A nanobody against a bacterial MIP18 family-like domain-containing protein

The starting design is a 116-residue nanobody (VHH) that sits across loops and a helix of its target, a bacterial MIP18 family-like domain-containing protein. All structures and binding effects described here are computed, not measured.

Target sequence: MHIEIDHSNPIALQVLQALKSVLDPELAISIVDLGLIYKIDIHNNKAVIIMTLTTMGCPLFSVMQQDIRQAALSVPEIQEAEIQLTFSPPWSPDKMSNNAKAQLGKF

Starting nanobody: QLQLVESGGGLVQAGGSLRLSCTASGSTIWMGWFRQGPGKEREFVAVIIWFSGKTYYVDSVKGRFTISRDNAKNTLYLQMNSLKSEDTAVYYCAAGGSWDLRAIYWGKGTRVTVSS

Predicted complex (target, then binder):
């Protein structure tokens, strides 16, 4: 699991922390633990979050966007959140944290 | 194998109300409504997530539409109030099944026409 983030930027780290609480609506597992978040960029008061999905065309992407936006906006310095979807690279199970893999074993 | 049967569509005057229903043949982990207006792509309207009970709406329907579920009947509802001409669309029920994660099941749709 790897997220492109400026570790010297406390605002970016706060956004990442907030995103850890956002759950995939079908799996009830953190989207960070699932390896769905590829990059977090902070530009002034705007968070740009680059992410993927486990499958292309998921109709619940709008649900995740709403939760991600609310999580990012919970960081006081953030006034705007942009979510960019990518499949380059495509998601794979090896992007999951050990905790997420353990939780999926329960299904 | 999960089947979804919608009902409740029809013709209604602007400002009026309509209630859509969708019955699922089995267990679901989420159920929702999507719509496709004339010449437009299908868009998200509302969803309810089973494990949290949380509901989500597209901004254009917030305060006017209410999604709800009757667990005993495996039935999803969409109460549509203060209808506008731009709400005219075919409304599709959609669901994720409990036993087939990531599979998406769609109903055949029910037409809603809002006259001015």
């Amino acid at each position: 699991m790897h997220i492109e983030i400026d570790h010297s930027n406390p605002i970016a780290l706060q956004v990442l922390q907030a995103l850890k609480s956002v759950l995939d609506p079908e799996l009830a597992i953190s989207i960070v633990d699932l390896g769905l978040i590829y990059k977090i960029d902070i530009h002034n008061n705007k968070a740009v979050i680059i992410m993927t999905l486990t499958t292309m065309g998921c109709p619940l992407f709008s649900v995740m966007q709403q939760d991600i936006r609310q999580a990012a906006l919970s960081v006081p310095e953030i006034q705007e959140a942009e979510i960019q979807l990518t499949f380059s690279p495509p998601w794979s199970p090896d992007k999951m944290s050990n905790n997420a893999k353990a939780q999926l074993g329960k299904f | 194998q999960l089947q979804l049967v919608e009902s409740g569509g029809g013709l209604v005057q602007a400002g009026g109300s309509l209630r859509l229903s969708c019955t699922a043949s089995g267990s679901t982990i989420w159920m929702g409504w999507f719509r496709q207006g004339p010449g437009k792509e299908r868009e998200f309207v509302a969803v309810i997530i089973w494990f949290s009970g949380k509901t989500y709406y597209v901004d254009s329907v917030k305060g006017r539409f209410t999604i709800s579920r009757d667990n005993a009947k495996n039935t999803l509802y969409l109460q549509m109030n203060s209808l506008k001409s731009e709400d005219t669309a075919v409304y599709y029920c959609a669901a994720g099944g409990s036993w087939d994660l990531r599979a998406i099941y769609w109903g055949k749709g029910t037409r809603v026409t809002v006259s001015s």

Numbering runs sequentially along each chain and follows no antibody scheme. One target loop mixes acidic and nonpolar side chains. There, binder Arg102 forms salt bridges with Asp24 and Glu26 and lies against Leu27, while also hydrogen bonding to Thr54 in another loop. Binder Trp30 hydrogen bonds to target Glu26 and touches Leu60, and binder Ile29 leans on the same glutamate. Binder Ile49 and Phe51 meet target Pro25, with Phe51 extending to Ala28.

Along the target helix, binder Phe44 covers Ser62 and Val63, and binder Lys54, Tyr56 and Tyr57 engage the stretch around Gln66 and Asp67. Binder Phe34 and Ile104 rest on target Pro59, and binder Leu101 reaches the target's terminal Phe107.

1. The first round changes binder Leu101 to Ile, and predicted affinity is higher. The side chain leaves target Phe107 for Leu27 in the acidic loop, and binder Phe51 gains contact with target Leu23. Isoleucine is as large as leucine but branches nearer the backbone, a shape that may fit this loop better. This variant becomes the running best.

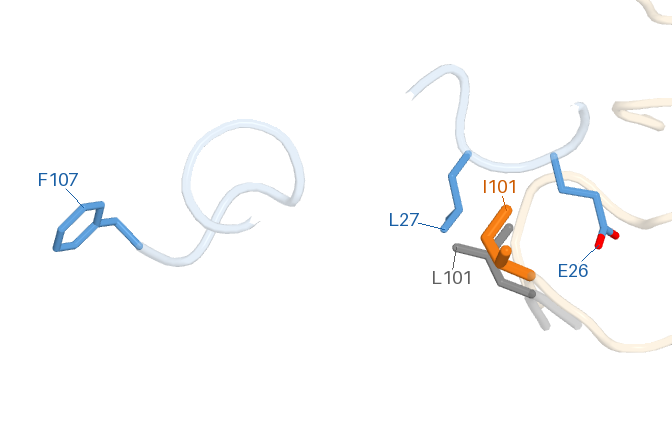
Binder Leu101 to Ile, with the old side chain in gray, the new one in orange, and target Glu26, Leu27 and Phe107 in blue. The close-ups each come from a single predicted structure, whose polar contacts are dashed; only those that persist from model to model count as bonds in the text.

2. Binder Phe51 to Tyr, together with Ile101 to Asn, ranks lower than the running best. Tyr51 keeps target Ala28 and hydrogen bonds to the backbone of Pro25, but gives up the packing against Leu23 and Pro25. Asn101 finds no lasting partner. Binder Trp99 takes up contact with target Leu27, while Arg102 loses its salt bridge to Asp24. Trading nonpolar contact for polar groups may be the cost, though neither substitution is isolated.

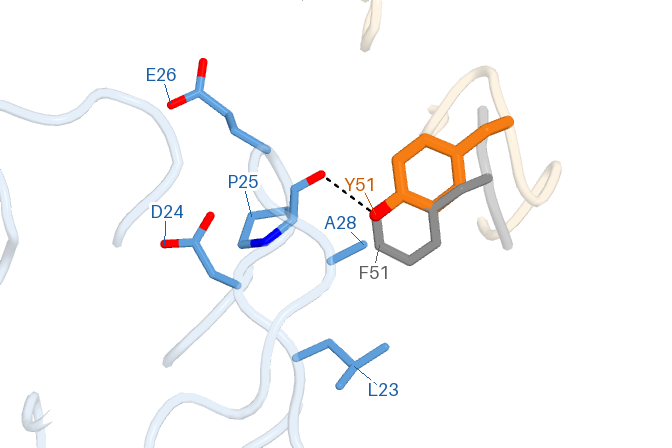
Binder Phe51 to Tyr beside target Leu23, Pro25 and Ala28.

3. Changing binder Ile49 to Val is expected to reduce affinity sharply. Ile49 rests on target Pro25, whereas the valine variant cannot be placed reliably on the target. Valine is only one carbon smaller, which suggests that reaching the proline ring matters. Ile49 stays.

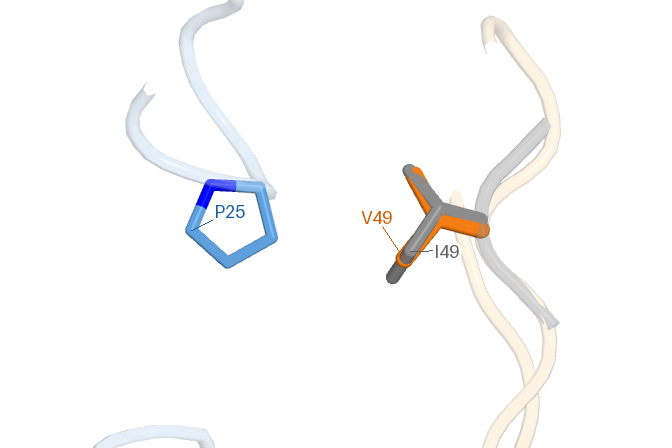
Binder Ile49 to Val next to target Pro25.

4. With binder Ile29 to Phe and Phe51 to Tyr, predicted affinity is far lower. Ile29 ordinarily touches target Glu26, and Phe51 spans Leu23, Pro25 and Ala28, but the variant yields no dependable arrangement to compare. Enlarging both side chains may crowd the loop. Neither substitution is kept.

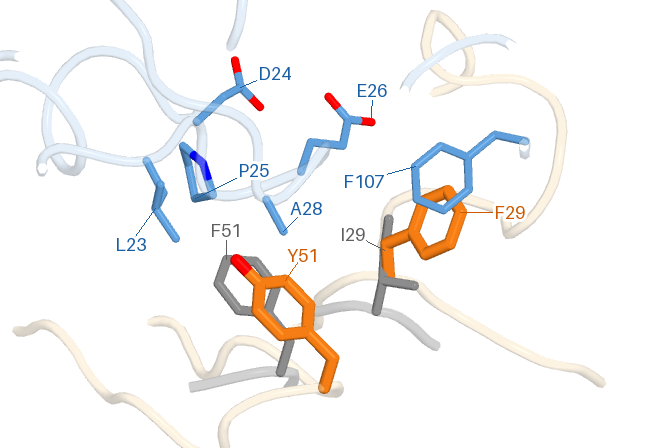
Binder Ile29 to Phe and Phe51 to Tyr, with target Leu23, Pro25, Glu26, Ala28 and Phe107.

5. This round takes binder Ile104 to Phe, and the design ranks far lower. The ring keeps target Pro59 and adds Cys58, and binder Trp106 also reaches Pro59. However, binder Arg102 loses its salt bridges to target Asp24 and Glu26 and its contact with Leu27. The larger residue seems to gain local packing at the expense of a neighbor's more valuable interactions.

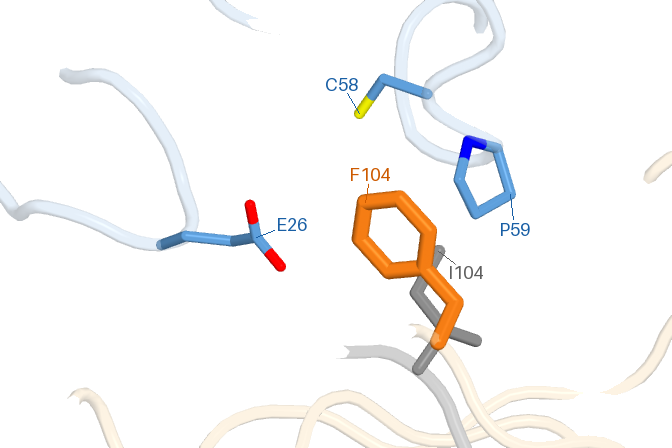
Binder Ile104 to Phe near target Glu26, Cys58 and Pro59.

6. Predicted affinity is much lower for binder Ile29 to Arg. A positive charge near target Glu26 looks attractive, but the arginine hydrogen bonds to that residue's backbone and lies against Phe107 without forming a salt bridge. Meanwhile, binder Arg102 loses its pairing with Asp24 and Glu26, and binder Phe51 slips off Pro25. The long, charged side chain probably unsettles the existing fit around the loop.

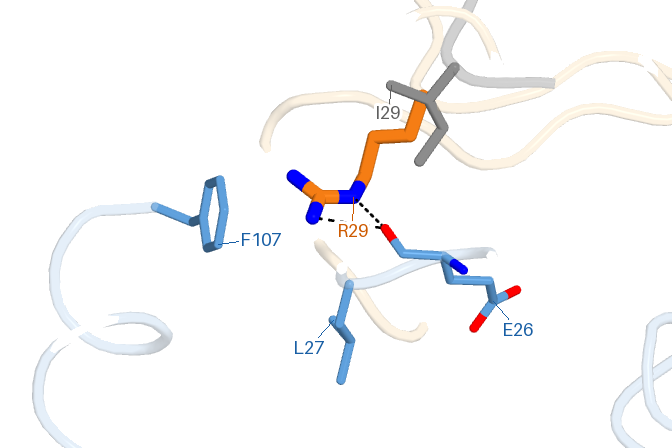
Binder Ile29 to Arg with target Glu26, Leu27 and Phe107.

7. Binder Phe51 to Val and Arg102 to Asn together rank far lower. No trustworthy bound structure emerges, so the new contacts are unknown. Asparagine lacks the charge and length with which arginine reaches target Asp24 and Glu26, and valine offers Pro25 less surface than a ring does. Either could contribute, and the running best is unchanged.

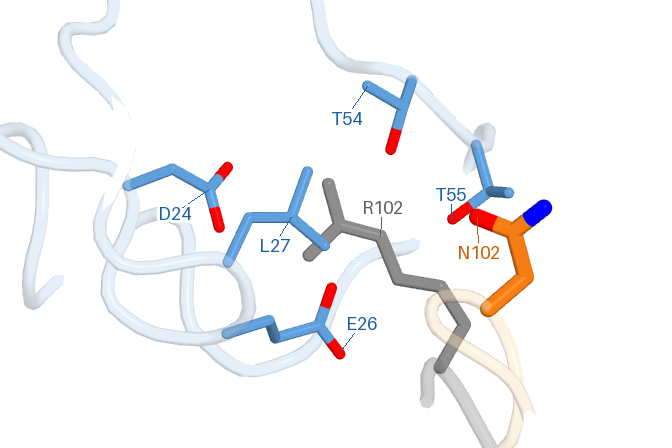
Binder Arg102 to Asn among target Asp24, Glu26, Leu27 and Thr54.

8. The substitution of binder Val47 to Met is expected to reduce affinity greatly. Valine only grazes target Leu60 and Val63, so a longer side chain might seem able to close the gap. Yet the variant's position on the target becomes uncertain. The space may be too tight for methionine, although no reliable contacts confirm this.

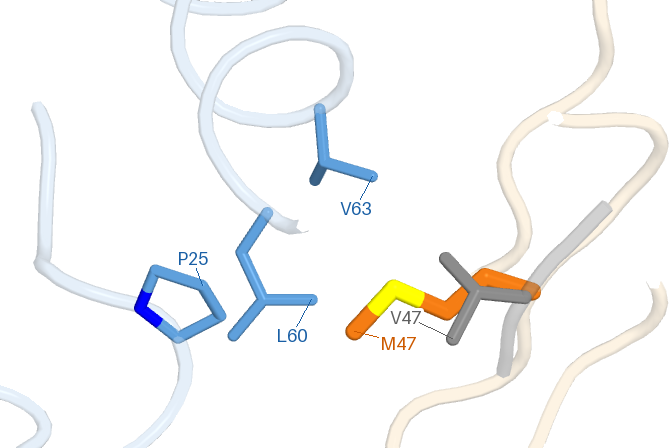
Binder Val47 to Met near target Pro25, Leu60 and Val63.

9. Combining binder Trp30 to Glu with Phe51 to Arg leaves predicted affinity far lower. Aromatic rings give way to charged groups, and the nanobody has no convincing placement. Glu30 would bring a negative charge near target Glu26, where tryptophan donates a hydrogen bond, and Arg51 would face nonpolar Leu23, Pro25 and Ala28. Both mismatches are plausible causes.

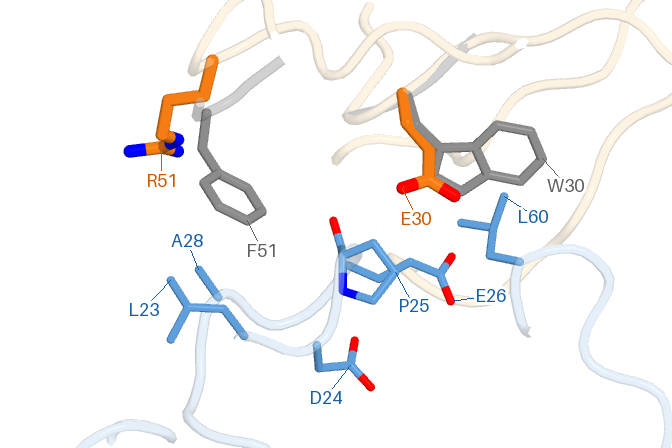
Binder Trp30 to Glu and Phe51 to Arg, laid onto the earlier design's pose, with target Leu23, Pro25, Glu26 and Leu60.

10. Next come binder Trp30 to Tyr and Arg102 to Glu, and the pair ranks far lower. The modelled complex is too uncertain to read for contacts. Reversing the charge that faces target Asp24 and Glu26 probably turns attraction into repulsion, and the smaller ring may span Glu26 and Leu60 less well. The running best still carries only Leu101 to Ile.

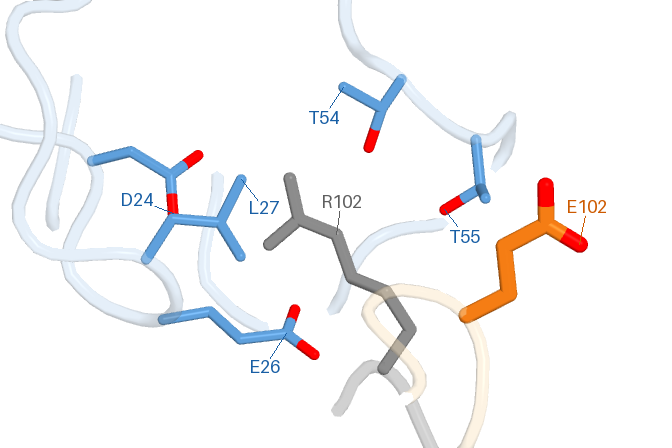
Binder Arg102 to Glu with target Asp24, Glu26, Leu27 and Thr54.

11. Changing binder Ala103 to Thr and Ile104 to Thr is expected to enhance affinity. Position 103 has no persistent target contact before or after, and Thr104 rests on target Pro59 as isoleucine does, so the contacts do not explain the gain. The threonines may favor a useful shape in the binder's own loop, but neither can be credited alone. Both join the running best.

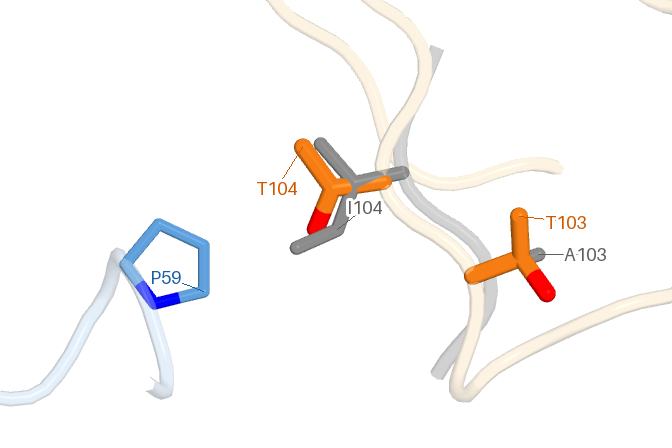
Binder Ala103 to Thr and Ile104 to Thr beside target Pro59.

12. With binder Arg102 to Thr, predicted affinity is far lower. In the model of the new running best, the arginine's steady contact is a hydrogen bond to target Thr54, and threonine holds on to nothing. Binder Trp30 also loses its packing against target Glu26, as does Phe51 against Pro25. The arginine's reach appears to help seat other parts of the interface.

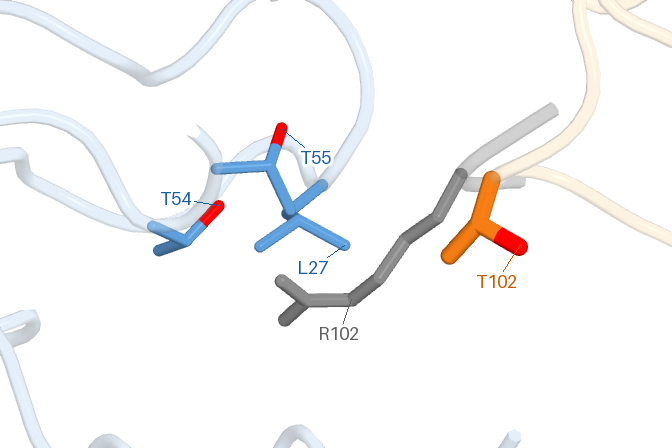
Binder Arg102 to Thr near target Leu27, Thr54 and Thr55.

13. Binder Phe51 to Ser leaves predicted affinity about the same. Serine gives up target Leu23, Pro25 and Ala28, and binder Ile49 loses Pro25, but binder Val47 settles against target Leu60 and Val63. That gain may offset the losses, so a ring that looks well packed can still be dispensable. The running best keeps Phe51.

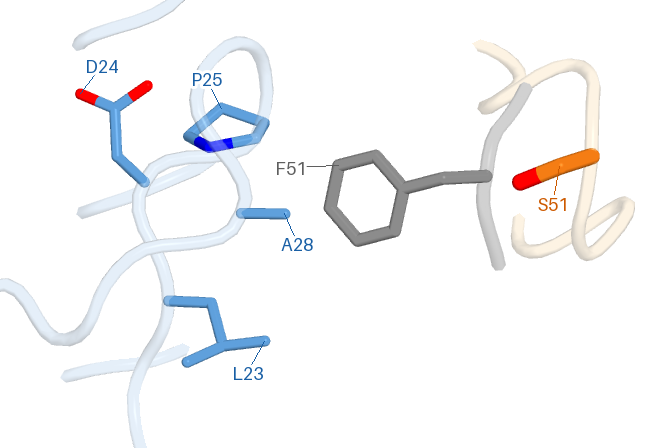
Binder Phe51 to Ser with target Leu23, Asp24, Pro25 and Ala28.

14. The design with binder Tyr56 to Trp ranks lower. Like tyrosine, tryptophan lies along target Val63, Gln66 and Asp67 and hydrogen bonds to Asp67. The differences arise elsewhere: binder Val47 gains target Leu60, while Phe51 loses Pro25 and Ala28. The larger ring may shift the nanobody, though round 13 cautions against blaming the Phe51 contacts alone.

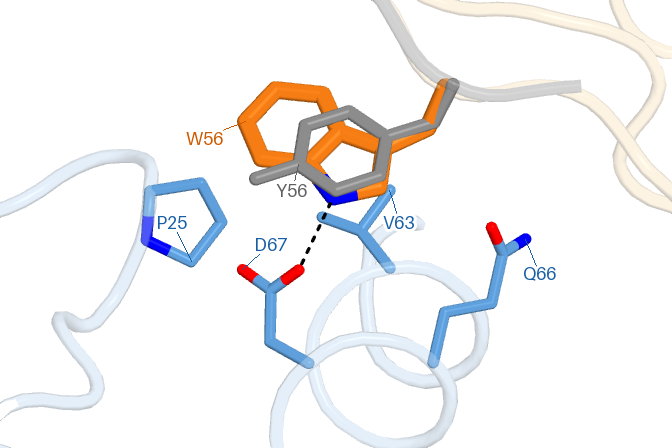
Binder Tyr56 to Trp alongside target Pro25, Val63, Gln66 and Asp67.

15. Predicted affinity is higher after changing binder Trp99 to Arg. Neither side chain stays in touch with the target, though binder Val47 now presses against target Leu60 and Val63. An added positive charge may complement the acidic site from a distance, or the binder's loop may settle differently, but no direct contact at position 99 explains the result. Arg99 is carried into the running best.

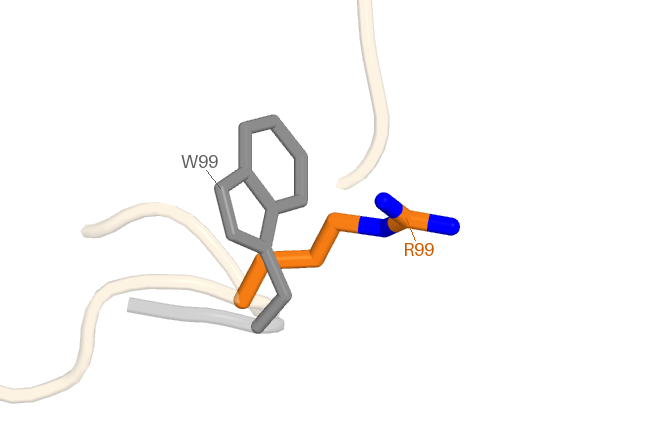
Binder Trp99 to Arg, with no target residue close enough to be drawn.

16. Binder Arg102 to Phe is expected to reduce affinity. In this running best, the arginine pairs with target Asp24 and Glu26, hydrogen bonds to Thr54 and lies against Leu27. Phenylalanine retains only Leu27, and binder Val47 lifts away from target Leu60 and Val63. A ring can apparently stand in for arginine's hydrocarbon stem but not for its charged tip, and Arg102 stays.

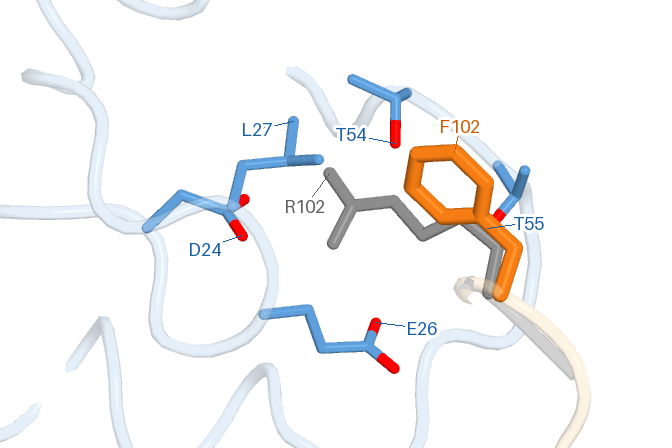
Binder Arg102 to Phe among target Asp24, Glu26, Leu27 and Thr54.

17. This round changes binder Trp30 to Pro, which ranks far lower. Tryptophan hydrogen bonds to target Glu26 and also covers Pro59 and Leu60, linking separate loops. With proline, the binding geometry is unresolved. Proline has neither the broad ring nor its hydrogen bond donor, and it restricts the backbone, any of which could account for the drop.

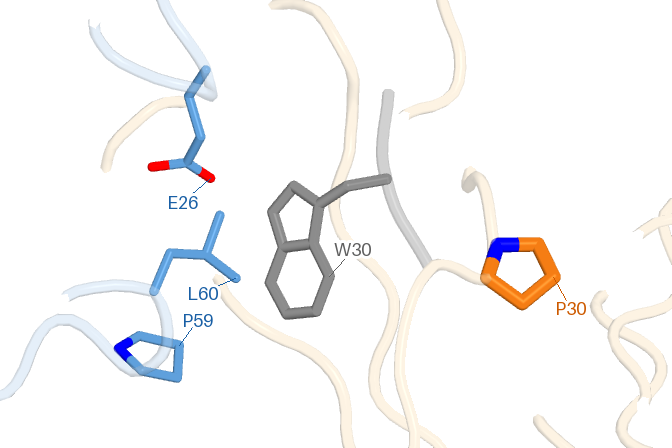
Binder Trp30 to Pro, laid onto the earlier design's pose, with target Glu26, Pro59 and Leu60.

18. Together, binder Tyr56 to Val and Ile101 to Trp give a much lower predicted affinity. Val56 reaches only target Val63, losing Gln66 and Asp67 along with the hydrogen bond. Trp101 keeps target Leu27 and adds target Leu104, while binder Val47 loses Leu60 and Val63 and binder Phe51 loses Leu23. Thinner coverage of the helix is a likely cost, but bulk at position 101 could also contribute.

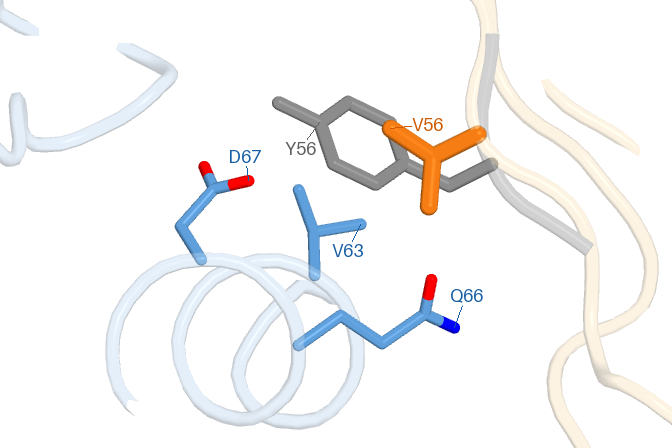
Binder Tyr56 to Val beside target Val63, Gln66 and Asp67.

19. Binder Trp30 to Tyr with Arg102 to Phe ranks far lower. Tyr30 still touches target Glu26 and Leu60 but loses Pro59 and the hydrogen bond to Glu26. As in round 16, Phe102 keeps only target Leu27, and binder Val47 loses its packing. Because Arg102 to Phe alone costs less, the extra drop points to Trp30 to Tyr, at least in this combination.

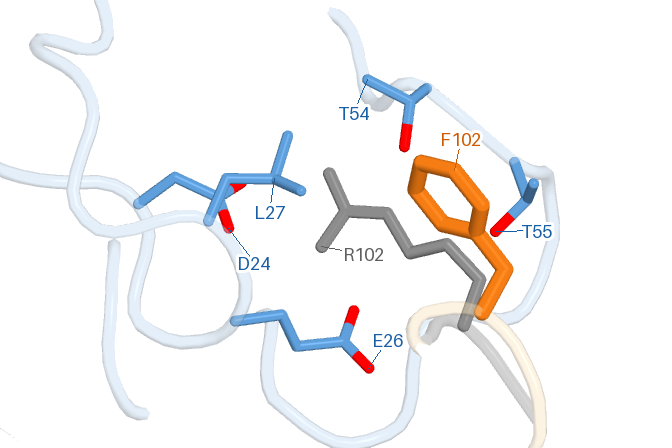
Binder Arg102 to Phe near target Asp24, Glu26, Leu27 and Thr54.

The best design overall is the one from round 15, carrying Trp99 to Arg, Leu101 to Ile, Ala103 to Thr and Ile104 to Thr. It ranks far higher than the start, and its interface is predicted with confidence.

Final nanobody: QLQLVESGGGLVQAGGSLRLSCTASGSTIWMGWFRQGPGKEREFVAVIIWFSGKTYYVDSVKGRFTISRDNAKNTLYLQMNSLKSEDTAVYYCAAGGSRDIRTTYWGKGTRVTVSS

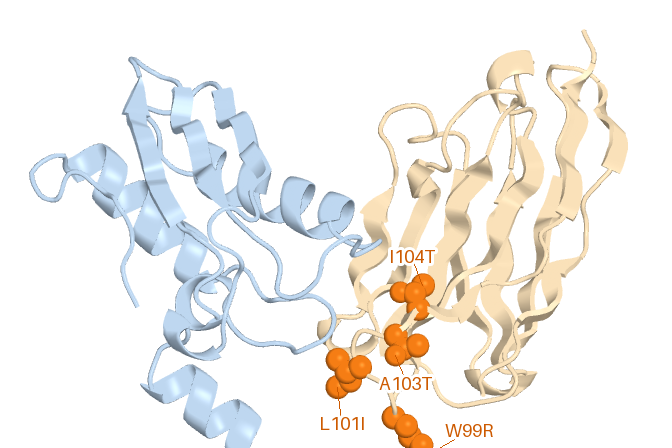
The whole final complex, with the target in pale blue, the binder in pale orange and the side chains that differ from the start as orange spheres.

At this target's acidic loop, the predictions favor a long, positive side chain at binder position 102, where arginine can reach Asp24, Glu26 and Thr54. They also favor tryptophan at 30, joining a hydrogen bond to target Glu26 with coverage of Pro59 and Leu60. Isoleucine is preferred at binder positions 29, 49 and 101, against target Glu26, Pro25 and Leu27 respectively. On the helix, they favor tyrosine at binder position 56 and a compact valine at 47. Binder Phe34, Phe44, Lys54 and Tyr57 also line the interface but are untested.

Around this core, the predictions favor arginine at binder position 99 and the threonine pair at 103 and 104, and they tolerate serine at 51. They disfavor replacing binder Trp30 or Arg102, shortening Ile49, or adding bulk at 29, 47, 56 or 104. Above all, they favor keeping the fit around the acidic loop over gaining a new contact that disturbs it.